# Nanobody variants against a stress-response A/B barrel protein

The target was a stress-response A/B barrel domain-containing protein from Bacteroidota, or possibly one domain of it: MKMEKTRNFSHSVLFWLKEPEDVVIRQKFESEAKKLIASSQYAHFSHFGTPAGTDRAVVDNSYTYSMIVTFESVDDHDKYQVEPAHVHFIEQCKELWSKVTIYDVLSL

The starting nanobody, numbered sequentially rather than by an antibody scheme: QVQLVESGGGMVQPGGSLRLSCAASGFISENDIMSWVRRAPGKGPEWVSVIALRSGAKSYADSVEGRFTISRDNAKNTLYLQMNSLKPEDTALYYCARHRDLWTVEGTYWGQGTQVTVSS

Here is the predicted structure of the unmutated complex.
């Protein structure tokens, strides 16, 4: 059966900061996250933001930041993970969050 | 349990070359990431190079780009760092590491390190 196609890959990250009300920490996190997005060679689409605050029971507004990055393939995601920009982001920011949840998804 | 043993360090003159090896034993997943990290005297850890095992994707710190090459021999379960055009500022204790995930320290194992000294 020859129905294989390249499956796009989405990488959704939810961050809970240790001190979500600290302005200096938020400024550092936002600066580093934007730097990562601007520097990546493999990201196809990116979206970085905060909870929209929509008021429905099924909406989880508990996170501090959300970053969604898409890639044309799993291989591009692997390359993104080891880019100097990504390593730098983790080194600068990992002490700022208390929890990270990641959803990696392949397109149908 | 993972064990990592580095070797290949030593003394070398500026401009010289060394090849470091990291022999891994225990369970290594194709989804793991391996890296070389160095600690210069009086300094904190500095990532030198990193490789994603499944794809072979790799990158380098700016300070070593073009001079160092990371590679892996899957059959021997061994990670290498070829270091060319060495400078005195490359003097450090070099560690290899296996990371389950860069986002957390869980599942990360380190070797004991191998010393590289670059001086005339």

All structures and changes in binding were computed, and none was checked by experiment.

1. W103Y, in the nanobody's CDR3, was strongly favored by the calculation. The tryptophan had sat in a largely hydrophobic target pocket formed by V13, F15, H86, F89, I90, W97, V100 and I102. Tyrosine kept all but the F89 contact and added hydrogen bonds to the target's H11 and H86, plus a backbone hydrogen bond to W97. Its hydroxyl probably suited the histidines while its ring filled the greasy space. The binder's S55 and A57 also gained contacts with target D78. This variant became the baseline.

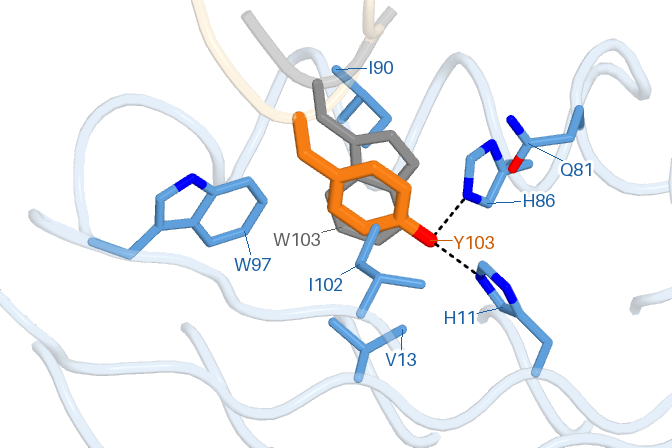
W103Y among target residues including H11, H86 and W97, with the old side chain gray, the new one orange and the target's residues blue. In every panel, a dashed line is a polar contact in that particular model; only those that persist from model to model count as bonds in the text.

2. I33V in CDR1, together with the reversal Y103W, made the nanobody much less likely to bind, by the model. The shorter valine lost contact with target V82, and tryptophan gave up the tyrosine's hydrogen bonds. The first variant suggests that the reversal could explain much of the drop, leaving the cost of I33V uncertain.

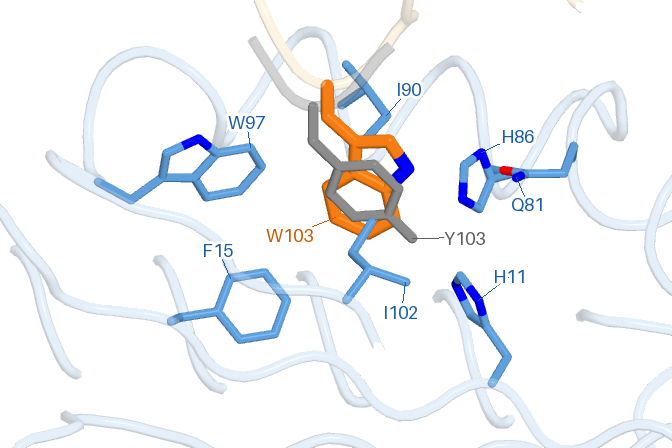
Y103W beside target H11, F15, H86 and W97.

3. S59A, in CDR2, was predicted to be very harmful. Alanine still rested against target P84 but could not make the serine's hydrogen bond to the backbone of V82. Since the mutation removed only a hydroxyl, that bond appears to be an important anchor.

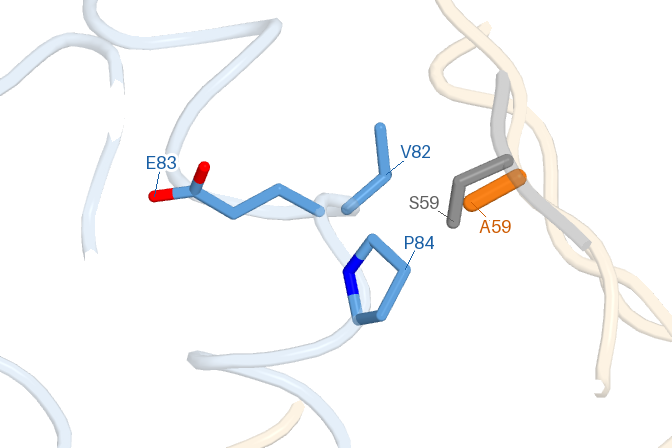
S59A near target V82, E83 and P84.

4. L102M, in CDR3, made no appreciable difference to predicted binding. Methionine leaned on target I90 just as leucine had, suggesting that either hydrophobic side chain could serve. The baseline kept leucine.

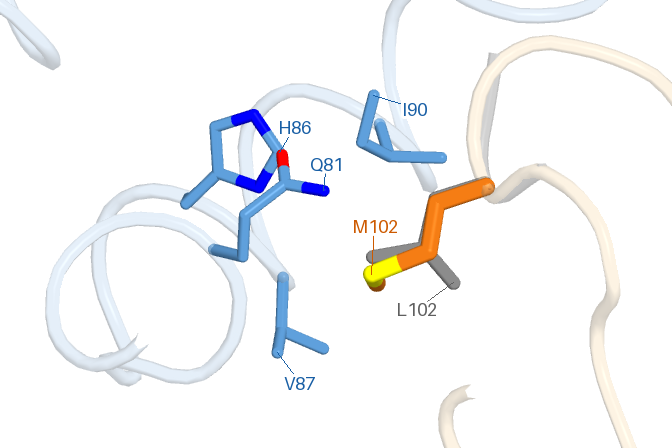
L102M with target Q81, H86, V87 and I90.

5. Y103F was disfavored by the calculation. Phenylalanine preserved most of the pocket contacts and the backbone hydrogen bond to target W97, but lost the bonds to H11 and H86. The two side chains differ only by a hydroxyl, which supports the idea that this pocket rewards a polar tip on the ring.

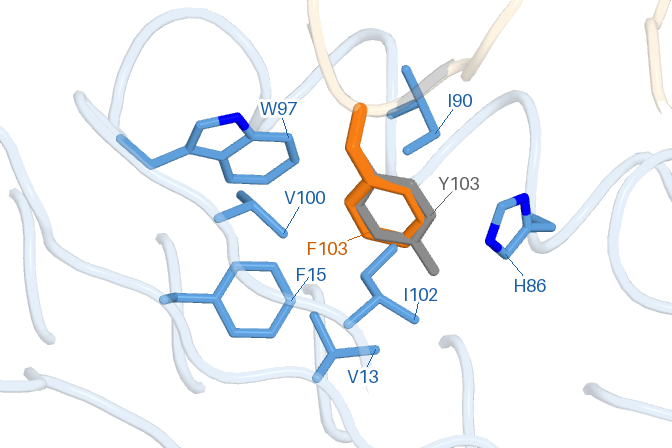
Y103F among target F15, H86, I90 and W97.

6. A52L, in CDR2, was predicted to be helpful. Alanine had only grazed target D78 and V82, whereas leucine reached far enough to settle against D78. The larger side chain probably filled a gap beside the target helix, although contacts from binder I33 to target V82 and from binder Y103 to target V13 dropped away. The mutation joined W103Y in the baseline.

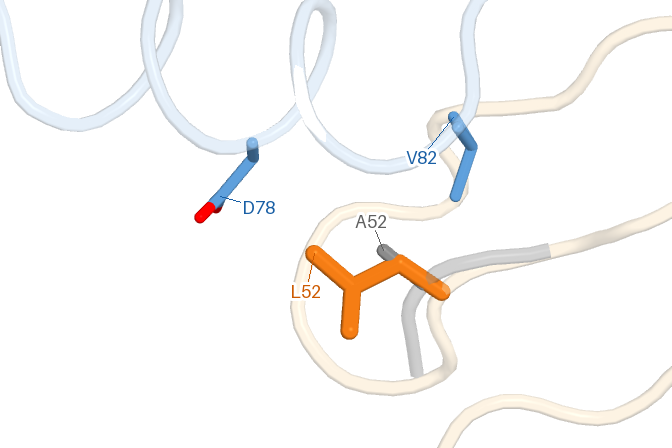
A52L beside target D78 and V82.

7. With A57R and S59L in CDR2, the nanobody was far less likely to bind, by the model. A57 had lain against target D78 and K79, and S59 had bonded to the backbone of target V82. The variant could not be placed reliably on the target, so its contacts are unknown. Losing the hydroxyl and crowding a close-fitting surface are both plausible causes.

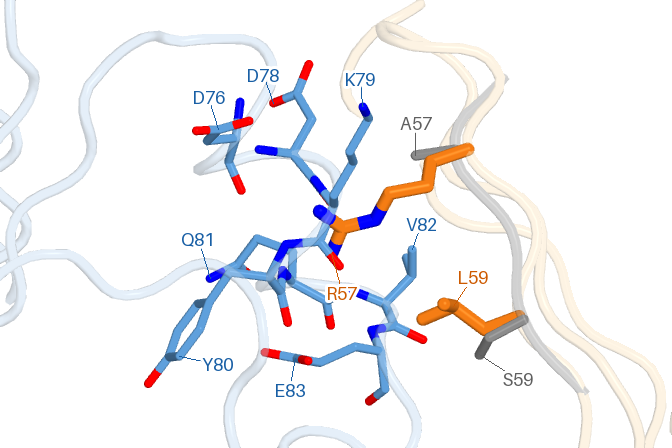
A57R and S59L, laid onto the earlier design's pose, near target D78, K79 and V82.

8. The calculation strongly disfavored Y103N. Asparagine held on to target W97 but lost the histidine hydrogen bonds and the rest of the tyrosine's pocket contacts. Polarity alone seemed insufficient, presumably because the side chain was too short to reach the histidines or fill the cavity.

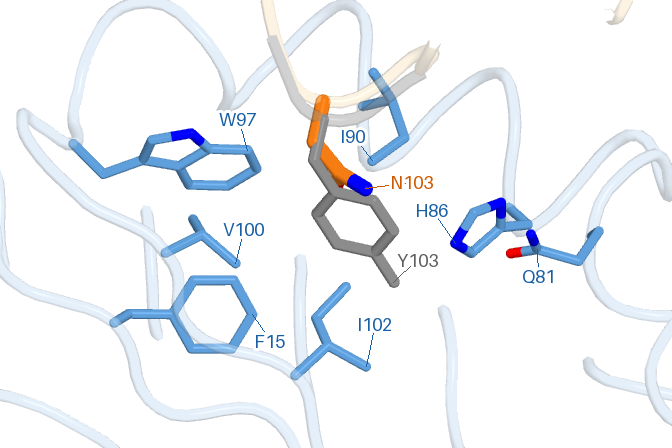
Y103N with target F15, H86, W97 and V100.

9. The pair L52I and Y103S was predicted to do substantial harm. Isoleucine extended the contact with target D78 to Q81 and V82, while serine retained only the backbone hydrogen bond to target W97. The emptied pocket is the likelier cause, given the asparagine result, but neither mutation was tested alone.

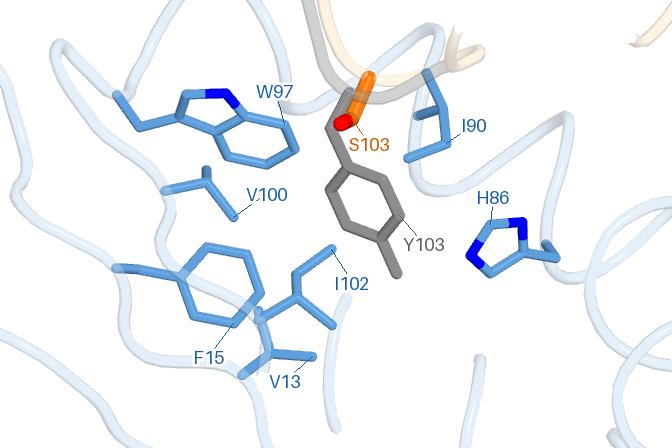
Y103S among target V13, F15, H86 and W97.

10. T104L and V105P, both in CDR3, were together predicted to be harmless but no help. Leucine brushed target W97 where threonine had made no lasting contact, and proline lost the valine's faint contact with target K94. These side chains seemed peripheral, and the baseline stayed as it was.

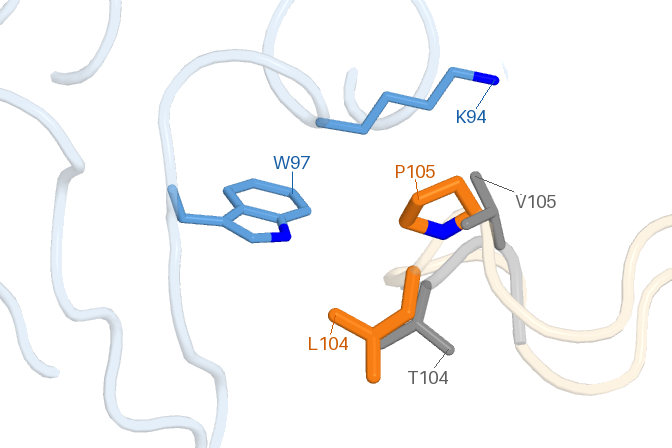
T104L and V105P near target K94 and W97.

11. S59R made binding much less likely, by the model. It removed the serine that had bonded to the backbone of target V82 and nestled against P84. No trustworthy arrangement of the complex emerged, so there were no new contacts to interpret. Alongside S59A, the result suggests that this position needs both small size and a hydroxyl.

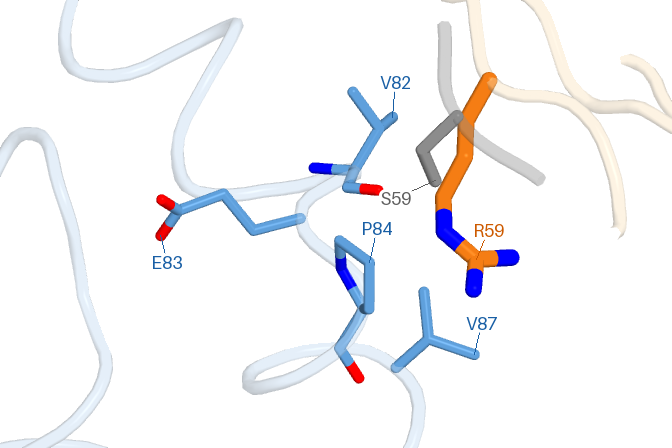
S59R with target V82, E83, P84 and V87.

12. Combining L102I with Y103V was heavily disfavored by the calculation. Isoleucine only skimmed target I90 and its neighbors, where leucine had made firm contact. Valine reached target W97 and V100 but lost the rest of the pocket, histidines included. Both mutations loosened the fit, so their shares of the loss cannot be separated.

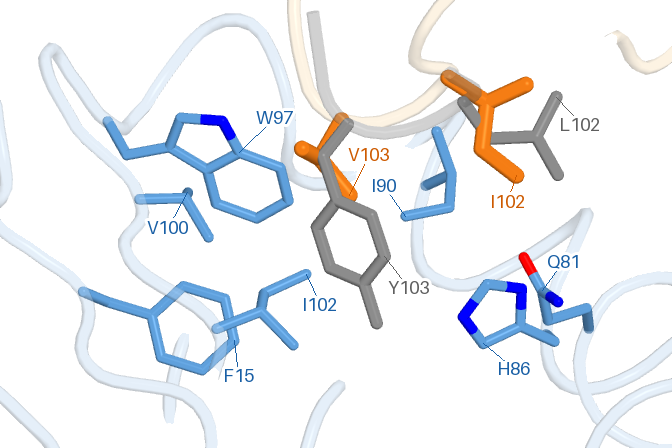
L102I and Y103V near target H86, I90, W97 and V100.

13. L102R with Y103M was predicted to be very harmful. Arginine traded the leucine's contact with target I90 for hydrogen bonds to H86 and the backbone of Q81. Methionine kept part of the pocket packing but none of the tyrosine's bonds to the histidines. The new polar contacts apparently could not make up for what the pair removed.

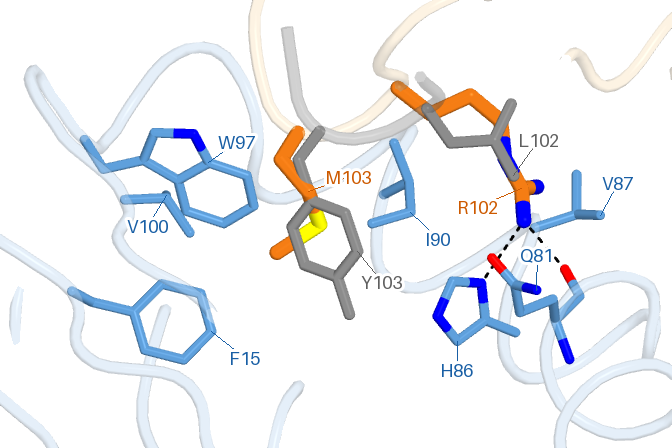
L102R and Y103M beside target F15, Q81, H86 and I90.

14. T104L on its own left the nanobody about as likely to bind, by the model. Neither threonine nor leucine engaged the target consistently. Contacts shifted elsewhere: binder L52 gained target V82, for example, while binder R54 lost its salt bridge to target D78. The mutation was not carried forward.

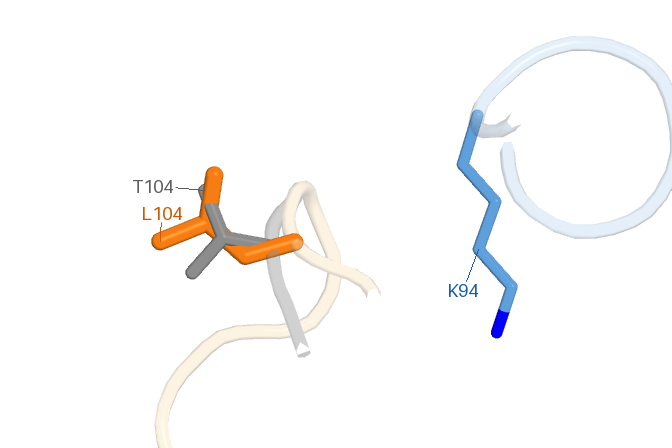
T104L with target K94.

15. The calculation disfavored K58I in CDR2 combined with L102Y. Position 58 remained at the fringe of target V82, while tyrosine kept the contact with target I90 and added H86. The contacts do not explain the decline, and either mutation could have been responsible.

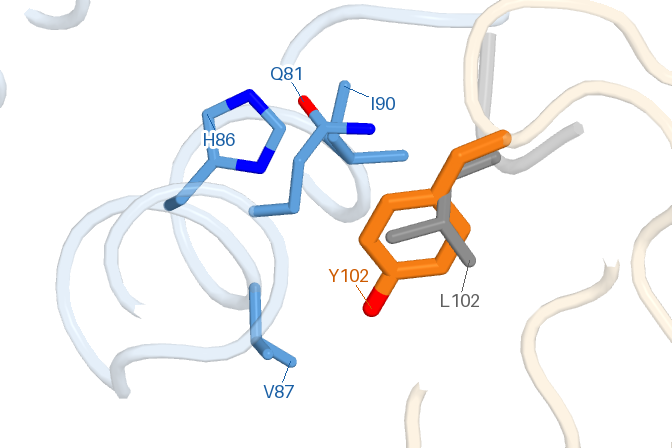
L102Y among target Q81, H86, V87 and I90.

16. K58N and V105D together made the nanobody more likely to bind, by the model. Asparagine, like lysine, hardly met target V82. Aspartate turned the valine's glancing contact with target K94 into a salt bridge, although it also lay near the target's negatively charged E95. The bridge is a plausible source of the gain, but K58N may have contributed. Both mutations entered the baseline.

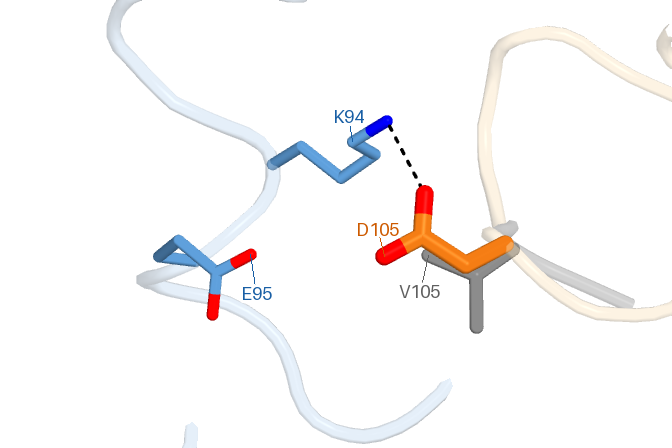
V105D beside target K94 and E95.

17. N58S, paired with G107L in CDR3, was predicted to be harmful and was not kept. Position 58 still only grazed target V82, and position 107 had no stable target contact before or after. The contacts offer no explanation, though replacing a flexible glycine might have strained the loop.

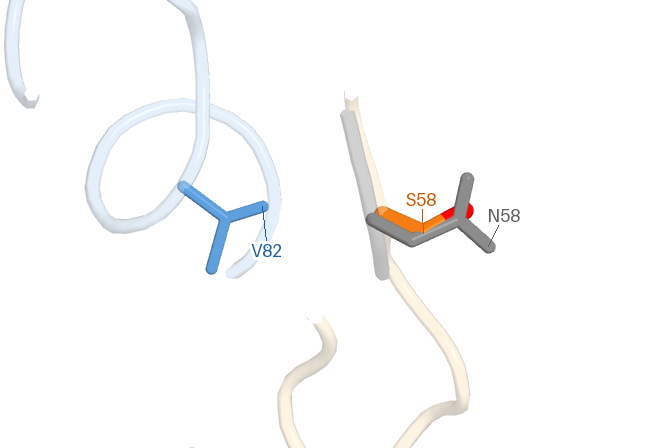
N58S near target V82.

The best design overall was variant 16, which carried A52L, K58N, W103Y and V105D and was predicted to be far more likely to bind than the start: QVQLVESGGGMVQPGGSLRLSCAASGFISENDIMSWVRRAPGKGPEWVSVILLRSGANSYADSVEGRFTISRDNAKNTLYLQMNSLKPEDTALYYCARHRDLYTDEGTYWGQGTQVTVSS

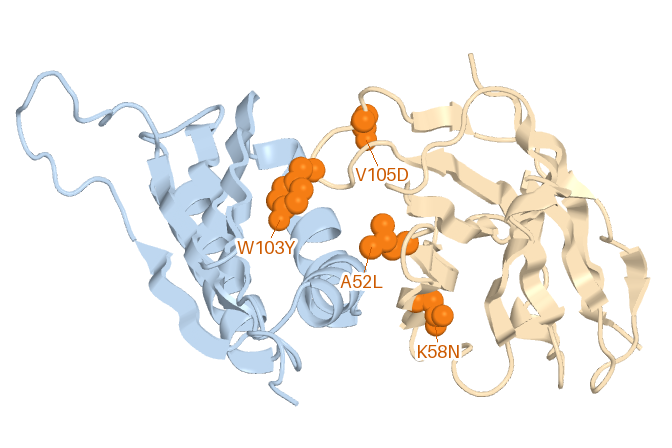
The whole final complex, with the target pale blue, the binder pale orange and the side chains that differ from the start as orange spheres.

For this target, the predictions favor above all a tyrosine at binder position 103, with its ring against target F15, I90, W97, V100 and I102 and its hydroxyl within reach of H11 and H86. They also favor serine at binder position 59, bonded to the backbone of target V82.

Around those anchors, they favor leucine over alanine at binder position 52, beside target D78, which the binder's R54, S55 and A57 also engage. Leucine or methionine at 102 covers target I90, and the binder's W47 and V50 lie against target P84, V87 and V82. An aspartate at 105 facing target K94 was favored, though only tested alongside N58.

The predictions argue against tryptophan, phenylalanine or smaller side chains at 103, and against removing the hydroxyl or adding bulk at 59. Leucine at 104 brought no computed benefit, and new contacts nearby never rescued a variant that had lost the pocket tyrosine.